The target was 4a-hydroxytetrahydrobiopterin dehydratase from Fibrobacter sp.

Target sequence: MDLKKMHCSPLSADAKPLNDNEENDLIKELKDWKLNREEVHKLTRTVKTETFPDAINLIGLLARVSQEEQHHPDLHLYYNKLVLDLYSHKAGGLTMNDFILAAKFGELIESVRH

Starting antibody Fv, numbered sequentially along each chain: VH: QVQLQESGPGLVAPSQSLSITCTVSGFSLTDYRVNWVRQPPGKGLEWLGMIRQKGKTKYNSALKSRLSISKDNSKSQVFLKMNSLHTDDTARYYCARQNRNALDYWGQGTTVTVSS VL: DIVLTQSPASLSASVGETVTITCRASGNSLLLLAWYQQKQGKSPQLLVYYLDELFDGVPSRFSGSGSGTQYSLKINSLQPDDFGSYYCQHSRKEITFGGGTKLEIK

Co-folded model of the target and the binder:
């Protein structure tokens, strides 16, 4: 399965989140994302850039992909530290969309970091 | 306005070292990365390496053992050194500012000929 | 990292024609593709960054597009000043250039 080549799909009104076993299998396909299960299940990744403008430029790239896929992260920016949280609000947890978007974001993050 | 200008030795003997200075104006080296690119006569562009805002460097993996990039932020200068020159290192050498993932401003380039 | 293969290697066209230059990548470039123009004896100049965004001062007759592994630079209504060489560029871990396309005006 190559998540970064897939596309997000609209969720139905009664969409349900993935179960823990599905989450555990899918997280193996991601690099540097953490599965947070303290409250609503989320994918979390922290990115530290060299400068503040680098962080802003990265957000711009992430924004373009988010708009194309019609699925969006929560973004928390602290100077050059960017914290990304992904979950599907409509489902109350993680869906395939969150893992697809995390994989695409991972590719963009690696291109900027190097 | 943004400008970059390369200054190099012109002619260098094989096995010797090349040193080129890129002098920049209109921007700070603490705000932008600077890259080195070369172009052999009649051929395409080859990326050599870059230096980041805080001084970390990255090099073309095929040339890494022979390259060194450094800078002096206070003098607005970036330096390229290449060791163990061969005749196929003959090229026009450019420095270029990186903005986002692209090279938005280039110097005019300086020609280096490696010949006995 | 990513290998870029440009085609055609050279191209002749008349003023007023529309041309398309292709860049094929060995892997998905996403948005990380740029295009440069290099006129004879001059330095390269940025045309397009982030796949399809025009650099400041570049005429709107230039456009970038593509997805997956296939990317294009389109030049509408060629002008005499457009001849020269064109390079695609990918930036991920290293910067990689395509082999170039020489555009000659008939």
């Amino acid at each position: 399965m190559d998540l970064k080549k897939m596309h997000c799909s609209p969720l139905s009104a009664d969409a349900k989140p993935l179960n823990d076993n599905e989450e555990n299998d899918l997280i193996k396909e991601l690099k540097d994302w953490k599965l947070n299960r303290e409250e609503v299940h989320k994918l979390t990744r922290t990115v530290k850039t060299e400068t503040f403008p680098d962080a802003i430029n990265l957000i711009g790239l992430l924004a373009r992909v988010s708009q194309e896929e019609q699925h969006h992260p929560d973004l928390h920016l602290y100077y050059n530290k960017l914290v990304l949280d992904l979950y599907s609000h409509k489902a109350g947890g993680l869906t395939m969309n969150d893992f697809i978007l995390a994989a695409k974001f991972g590719e963009l993050i690696e291109s900027v970091r190097h | 306005q943004v400008q970059l200008q390369e200054s190099g030795p012109g002619l260098v003997a094989p096995s010797q070292s090349l040193s080129i200075t890129c002098t920049v104006s209109g921007f700070s080296l603490t705000d932008y990365r600077v890259n080195w690119v070369r172009q052999p006569p009649g051929k395409g562009l080859e990326w050599l390496g870059m230096i980041r805002q805080k001084g970390k460097t990255k090099y073309n993996s095929a040339l890494k053992s022979r390259l060194s990039i450094s800078k002096d932020n206070s003098k607005s200068q970036v330096f390229l050194k290449m060791n163990s020159l061969h005749t196929d290192d003959t090229a026009r050498y450019y420095c270029a500012r990186q903005n986002r993932n692209a090279l938005d401003y280039w110097g005019q380039g300086t020609t280096v000929t490696v010949s006995s | 990292d990513i290998v870029l293969t440009q085609s055609p290697a050279s191209l002749s066209a008349s003023v007023g024609e529309t041309v398309t230059i292709t860049c094929r990548a060995s892997g998905n470039s996403l948005l990380l593709l740029a295009w440069y123009q290099q006129k004879q004896g001059k330095s390269p100049q940025l045309l397009v960054y982030y796949l399809d965004e025009l650099f400041d001062g570049v005429p709107s007759r230039f456009s970038g597009s593509g997805s997956g592994t296939q990317y294009s630079l389109k030049i509408n209504s060629l002008q005499p000043d457009d001849f020269g060489s064109y390079y695609c560029q990918h930036s991920r871990k290293e910067i990689t250039f395509g082999g170039g396309t020489k555009l000659e005006i008939k």

All structures and binding outcomes here were predicted from modelled interfaces, and none was measured.

## Round 1: CDR-H2 and CDR-L3

The variant with heavy-chain Arg52→Thr and light-chain Arg92→Val was predicted to engage the target less strongly than the starting design, which remained the working design. Arg52 had rested against target Glu50 and hydrogen-bonded to the backbone of target Arg113, while Arg92 had formed a salt bridge with target Glu107. Neither replacement could pair with an acid, but the variant could not be docked reliably and neither could be blamed alone.

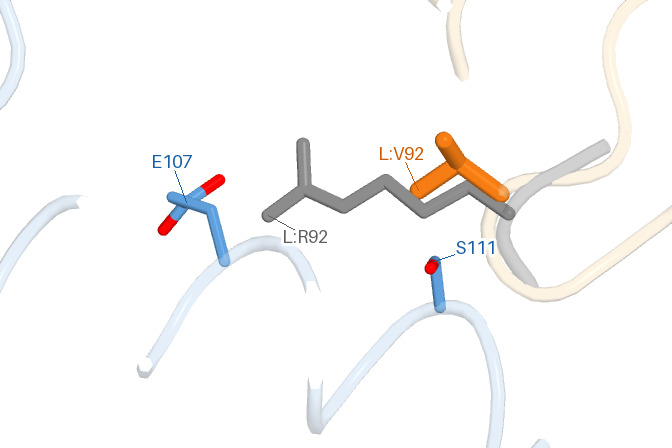
Light-chain Arg92→Val, overlaid on the earlier pose near target Glu107 and Ser111, with the old side chain gray, the new one orange and target residues blue. These views use one predicted model apiece and draw its polar contacts as dashes; a bond that most other predictions lack is treated as absent in the text.

## Round 2: CDR-H2

Against the working design, heavy-chain Arg52→Ser lost on predicted affinity. No dependable pose emerged. Serine is much shorter than arginine, so at this stage the interface may have relied on that long reach to target Glu50 and Arg113.

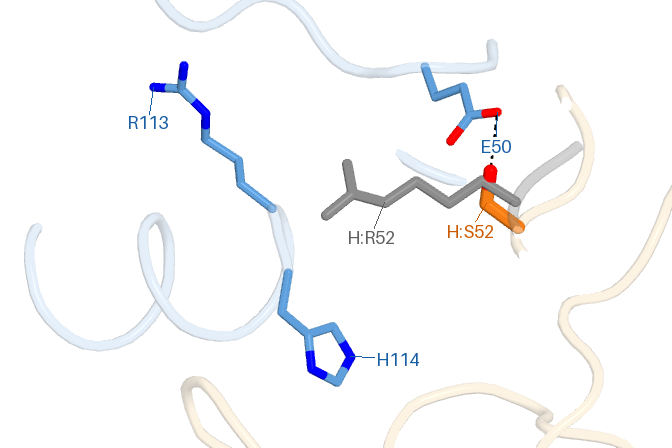
Heavy-chain Arg52→Ser near target Glu50, Arg113 and His114.

## Round 3: CDR-L2 and CDR-L3

Light-chain Asp52→Glu and Arg92→Asn together made predicted binding weaker. Both original residues had formed salt bridges, with target Arg64 and Glu107 respectively. Glutamate kept the charge on a longer arm and asparagine removed it, but the placement was too uncertain to show which mattered.

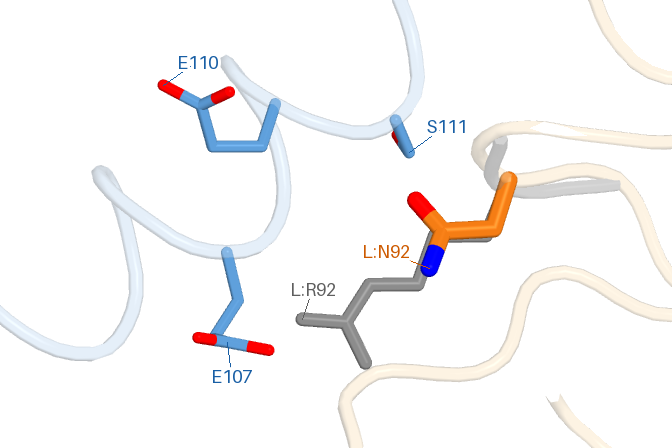
Light-chain Arg92→Asn, overlaid on the earlier pose near target Glu107, Glu110 and Ser111.

## Round 4: CDR-H3

With heavy-chain Asn101→Tyr, recognition of the target was expected to improve greatly, and this variant became the working design. Asparagine had only grazed target Leu61 and Ser111. Tyrosine packed against target Asn57, Leu61 and Val112 and hydrogen-bonded to the backbone of Leu58. Its ring probably buried a partly hydrophobic patch while its hydroxyl found a polar partner.

Neighbouring contacts also changed. Heavy-chain Gln53 and Asn99 gained hydrogen bonds to target Thr51 and Asn57, and light-chain Leu32 moved from target Leu108 to Val112. Heavy-chain Arg33 and Arg52 gave up backbone hydrogen bonds to target Val112 and Arg113.

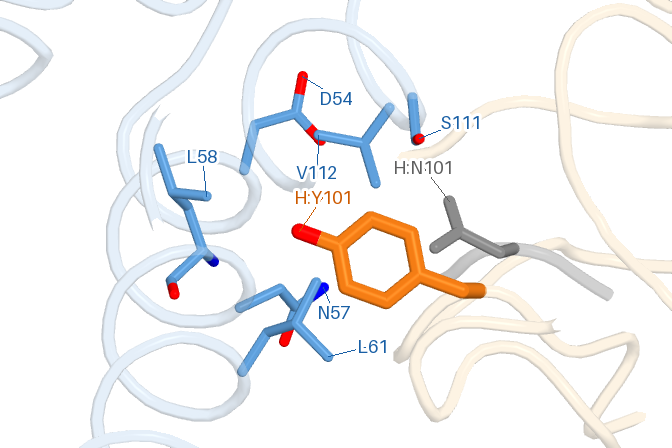
Heavy-chain Asn101→Tyr among target Asn57, Leu58, Leu61 and Val112.

## Round 5: CDR-H2

The heavy-chain Lys56→Arg variant engaged the target about as strongly as the working design in the prediction, and was not kept. Neither side chain touched the target consistently, which plausibly explained the indifference, although light-chain Lys93 slipped off target His114.

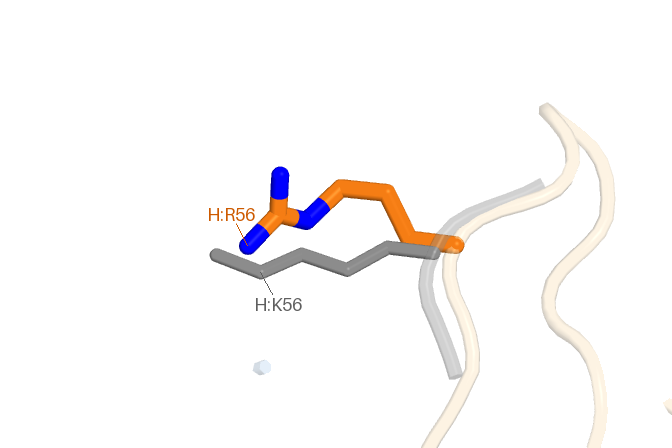
Heavy-chain Lys56→Arg, with no target residue close enough to draw.

## Round 6: CDR-H2 and CDR-H3

Heavy-chain Arg52→Ser with Arg100→Ala roughly tied the working design on predicted affinity and was set aside. Ser52 hydrogen-bonded to target Glu50, replacing arginine's salt bridge there and its bond to the His114 backbone. Ala100 packed against target Asn57, which arginine had only brushed.

The pose shifted, and gains seemed to offset losses. Among them, heavy-chain Arg33 gained a salt bridge with target Asp54 and heavy-chain Met50 met target Arg113, but the hydrogen bonds gained by heavy-chain Gln53, Asn99 and Tyr101 in round 4 disappeared.

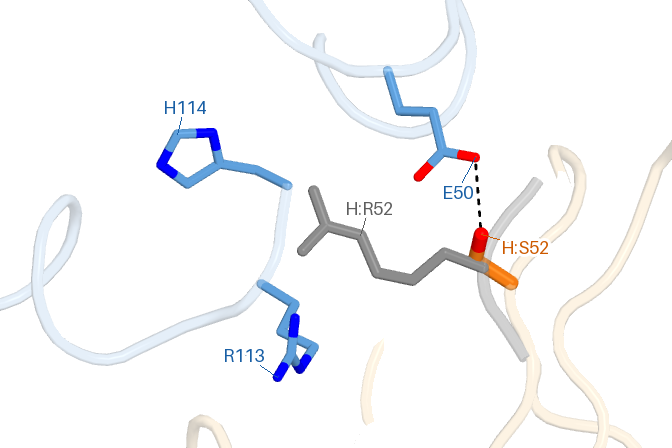
Heavy-chain Arg52→Ser beside target Glu50, Arg113 and His114.

## Round 7: CDR-H3

Heavy-chain Arg100→Ala alone made modelled binding weaker. Alanine again sat closer against target Asn57 than arginine had, so the contacts did not explain the decline. Comparison with round 6 suggested that Ser52 had compensated for it there.

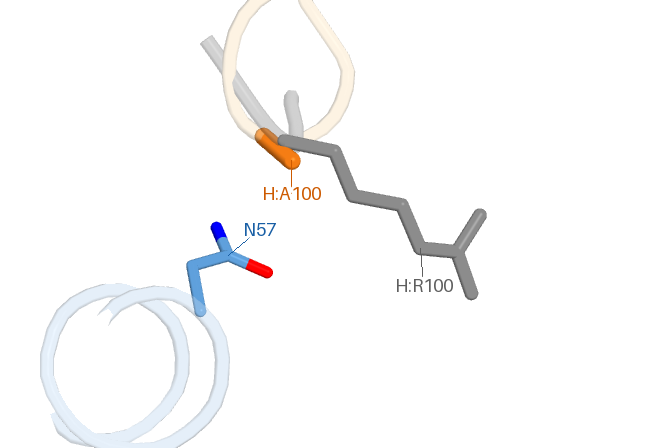
Heavy-chain Arg100→Ala next to target Asn57.

## Round 8: CDR-L3

With light-chain Lys93→Arg, recognition was expected to continue essentially unaltered, and the working design stood. Lysine had packed against target His114, whereas arginine kept the charge but only skimmed that residue. The looser contact apparently cost little by itself.

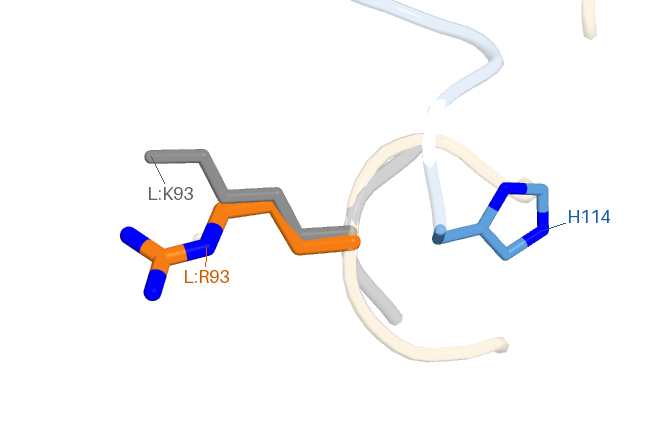
Light-chain Lys93→Arg next to target His114.

## Round 9: CDR-H3 and CDR-L3

The variant combining heavy-chain Arg100→Ala and light-chain Lys93→Arg was predicted to engage the target far less strongly than the working design. Ala100 rested on target Asn57, and Arg93 grazed target Ser111 and His114. Although heavy-chain Arg33 gained a salt bridge with target Asp54, heavy-chain Asn99 and Tyr101 both lost hold of target Asn57, and Tyr101 lost its bond to target Leu58. This loosening of CDR-H3 may explain why the pair fared worse than either substitution alone.

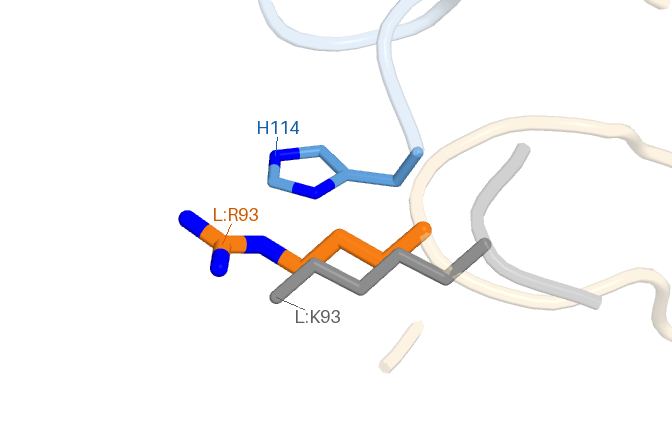
Light-chain Lys93→Arg near target His114.

## Round 10: CDR-H3

Against the working design, heavy-chain Arg100→Lys about tied on computed affinity and was not adopted. Like arginine, lysine made only glancing contact with target Asn57, while heavy-chain Arg52 regained its bond to the target Arg113 backbone. Set beside alanine, this hinted that length or positive charge was useful at position 100.

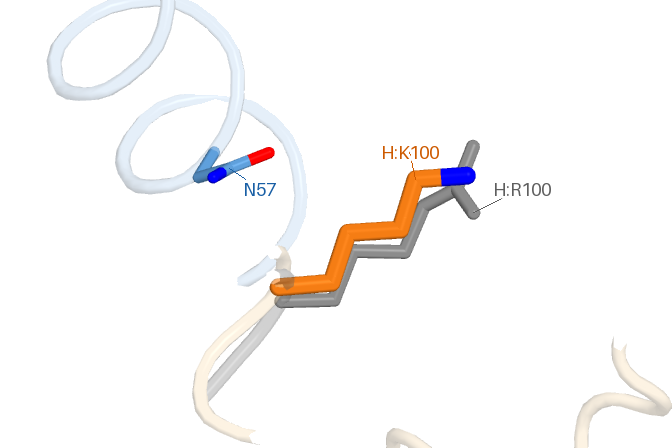
Heavy-chain Arg100→Lys next to target Asn57.

## Round 11: CDR-H1 and CDR-L2

Heavy-chain Arg33→Asn and light-chain Asp52→Gly made predicted binding much weaker, leaving no trustworthy pose. Arg33 had formed a salt bridge with target Glu50 and a hydrogen bond to the His114 backbone, and Asp52 had paired with target Arg64. Removing a charge pair from each chain was a likely cause, though their shares were unknown.

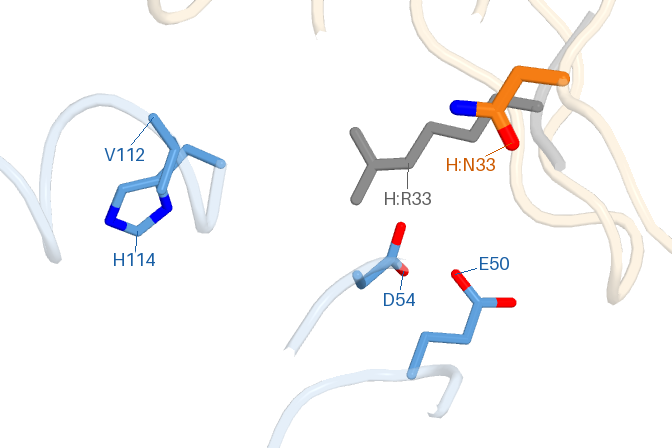
Heavy-chain Arg33→Asn near target Glu50, Asp54, Val112 and His114.

## Round 12: CDR-L1

With light-chain Leu30→Phe, recognition was expected to deteriorate. Both side chains packed against target Glu107 and Leu108, so the contacts offered no clear reason. The larger, flat ring may have fitted this helix surface less comfortably.

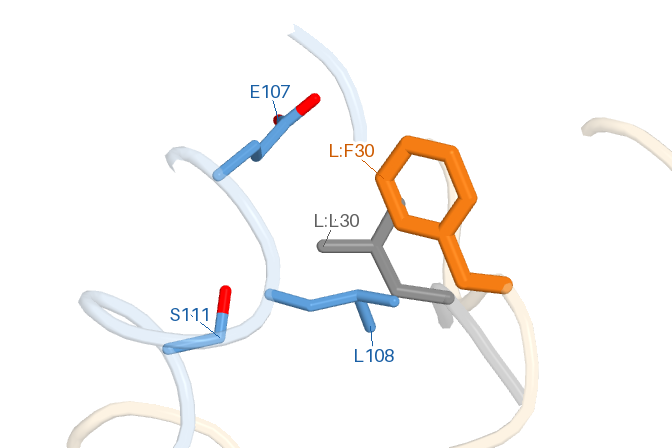
Light-chain Leu30→Phe beside target Glu107, Leu108 and Ser111.

## Round 13: CDR-H2

The heavy-chain Arg52→Pro variant was predicted to engage the target far less strongly than the working design, and could not be placed with confidence. Unlike arginine or serine, proline could offer target Glu50 no hydrogen bond, and its ring may also have distorted the loop.

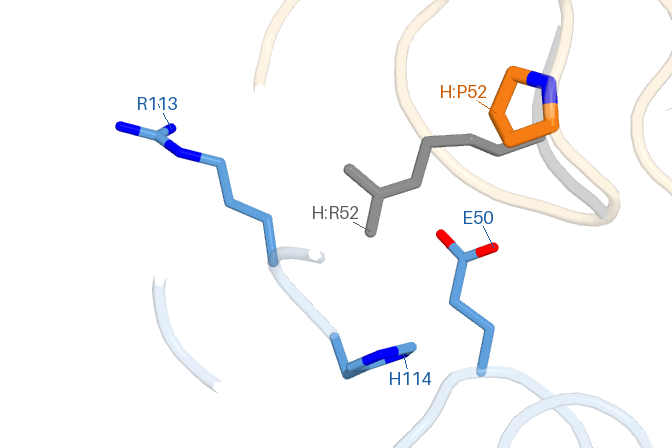
Heavy-chain Arg52→Pro near target Glu50, Arg113 and His114.

## Round 14: CDR-H1 and CDR-H3

Heavy-chain Arg33→Lys with Asn99→Thr lost to the working design on predicted affinity. Lys33 paired with target Asp54 in place of arginine's contacts with Glu50 and His114, and Thr99 did not keep the hydrogen bond to target Asn57. Heavy-chain Tyr101 and light-chain Tyr50 also lost backbone bonds to target Leu58 and Asn57. Keeping the charge seemed insufficient once this polar network had thinned.

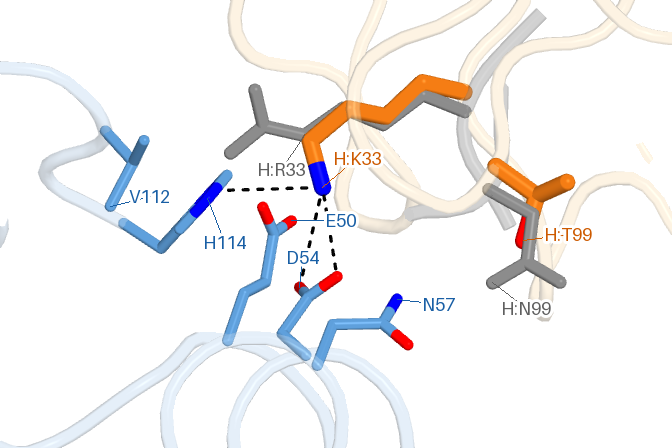
Heavy-chain Arg33→Lys and Asn99→Thr near target Glu50, Asp54, Asn57 and His114.

## Round 15: CDR-H2 and CDR-L3

Heavy-chain Gln53→Arg and light-chain Arg92→Val made modelled binding much weaker, with no reliable pose. Gln53 had hydrogen-bonded to target Thr51 and Asp54, whereas Arg92 by now only brushed target Ser111 and His114. Disruption of the glutamine's close polar fit was therefore the likelier cause, though it was not tested alone.

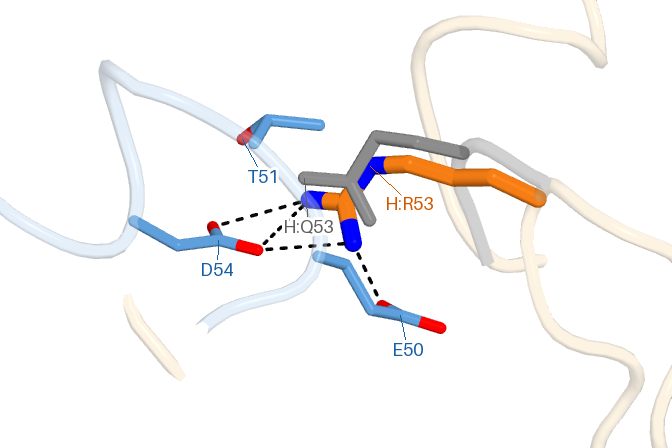
Heavy-chain Gln53→Arg near target Glu50, Thr51 and Asp54.

## Round 16: CDR-H1 and CDR-L1

With heavy-chain Arg33→His and light-chain Leu30→Phe, recognition was expected to deteriorate sharply, and the pose was uncertain. Phe30 alone had cost less, so histidine probably added to the damage. Short and mostly neutral, it was a poor substitute for the arginine that had paired with target Glu50.

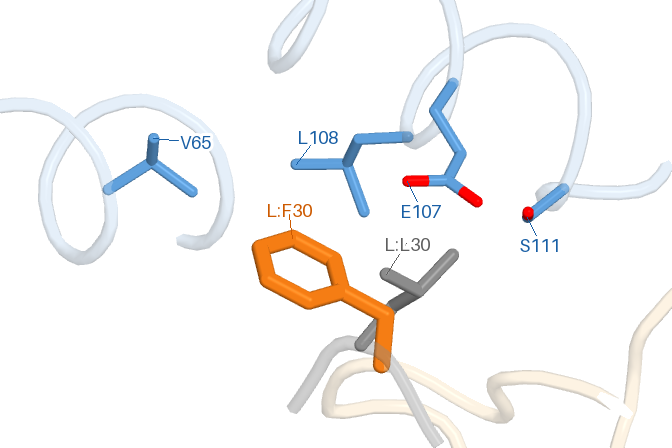
Light-chain Leu30→Phe near target Val65, Glu107, Leu108 and Ser111.

## Round 17: CDR-H3 and CDR-L3

The variant with heavy-chain Gln98→Glu and light-chain Arg92→Val was predicted to engage the target more strongly than the working design, and replaced it. Position 98 had no stable target contact before or after, and Val92 merely grazed target Ser111. The heavy-chain Gln53 backbone gained a hydrogen bond to target Glu50, while light-chain Lys93 left target His114. These small changes did not clearly explain the gain, but Arg92 was evidently dispensable in this setting.

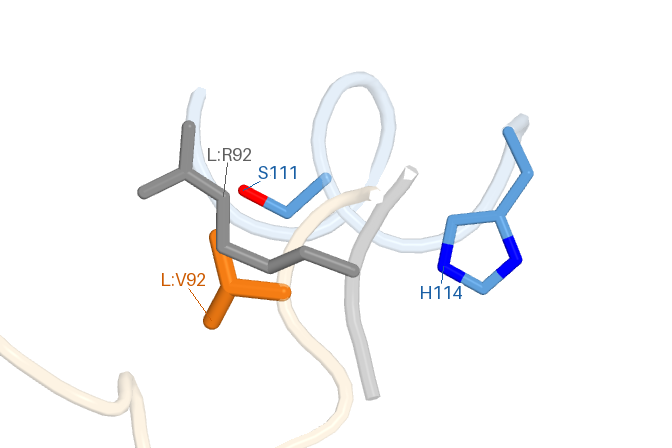
Light-chain Arg92→Val near target Ser111 and His114.

## Round 18: CDR-H2 and CDR-L2

Against the working design, heavy-chain Arg52→Ser with light-chain Leu51→Ile won on predicted affinity and was kept. Ser52 exchanged a salt bridge with target Glu50 for a hydrogen bond, and Ile51 gave up a faint contact with target Arg64. Heavy-chain Arg33 gained a salt bridge with target Asp54 and packed against target Arg113 despite their like charges, while heavy-chain Lys58 and light-chain Tyr50 lost contacts with target His114 and Asn57.

Serine may have left room for this rearrangement, although the two substitutions were not separated. Its different result in round 2 suggested that it depended on the surrounding interface.

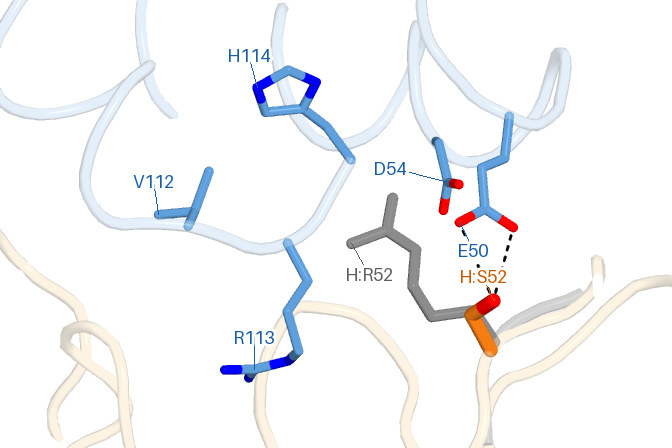
Heavy-chain Arg52→Ser among target Glu50, Asp54, Arg113 and His114.

## The final design and what the target favored

The design from round 18 was the best overall, with a confidently modelled interface and far stronger predicted binding than the start. It carried heavy-chain Arg52→Ser, Gln98→Glu and Asn101→Tyr, and light-chain Leu51→Ile and Arg92→Val.

Final sequence: VH: QVQLQESGPGLVAPSQSLSITCTVSGFSLTDYRVNWVRQPPGKGLEWLGMISQKGKTKYNSALKSRLSISKDNSKSQVFLKMNSLHTDDTARYYCARENRYALDYWGQGTTVTVSS VL: DIVLTQSPASLSASVGETVTITCRASGNSLLLLAWYQQKQGKSPQLLVYYIDELFDGVPSRFSGSGSGTQYSLKINSLQPDDFGSYYCQHSVKEITFGGGTKLEIK

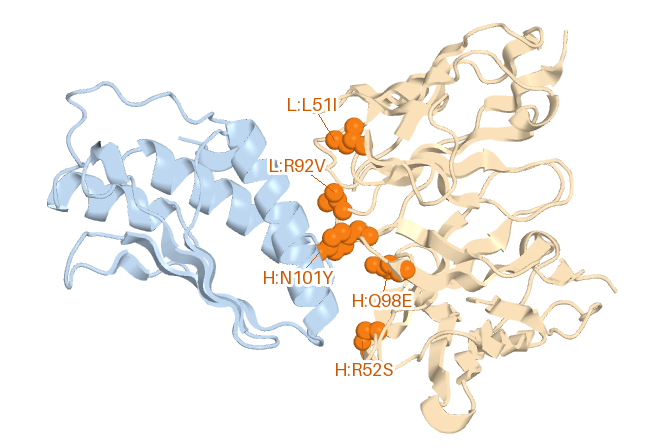
The final complex, with the target pale blue, the binder pale orange and side chains that differ from the start as orange spheres.

The predictions most clearly favored tyrosine at heavy-chain 101, covering target Leu61 and Val112 and bonding to the Leu58 backbone. Light-chain Leu31, Leu32 and Tyr50 added nonpolar packing on target Leu61, and light-chain Leu30 lay against target Glu107.

Around this core, the favored design matched charges. Heavy-chain Arg33 paired with target Asp54, light-chain Asp52 and Glu53 with target Arg64, and heavy-chain Glu98, in the final model, with target Arg113. Neutral polar side chains at heavy-chain 52, 53 and 99 hydrogen-bonded to target Glu50, Asp54 and Asn57 respectively, with serine at 52 favored only in the later interface.

The predictions argued against proline at heavy-chain 52, phenylalanine at light-chain 30 and, without a compensating change, alanine at heavy-chain 100. They also favored preserving heavy-chain Arg33, Gln53 and Asn99 and light-chain Asp52, though less certainly, because these were only ever replaced alongside another residue.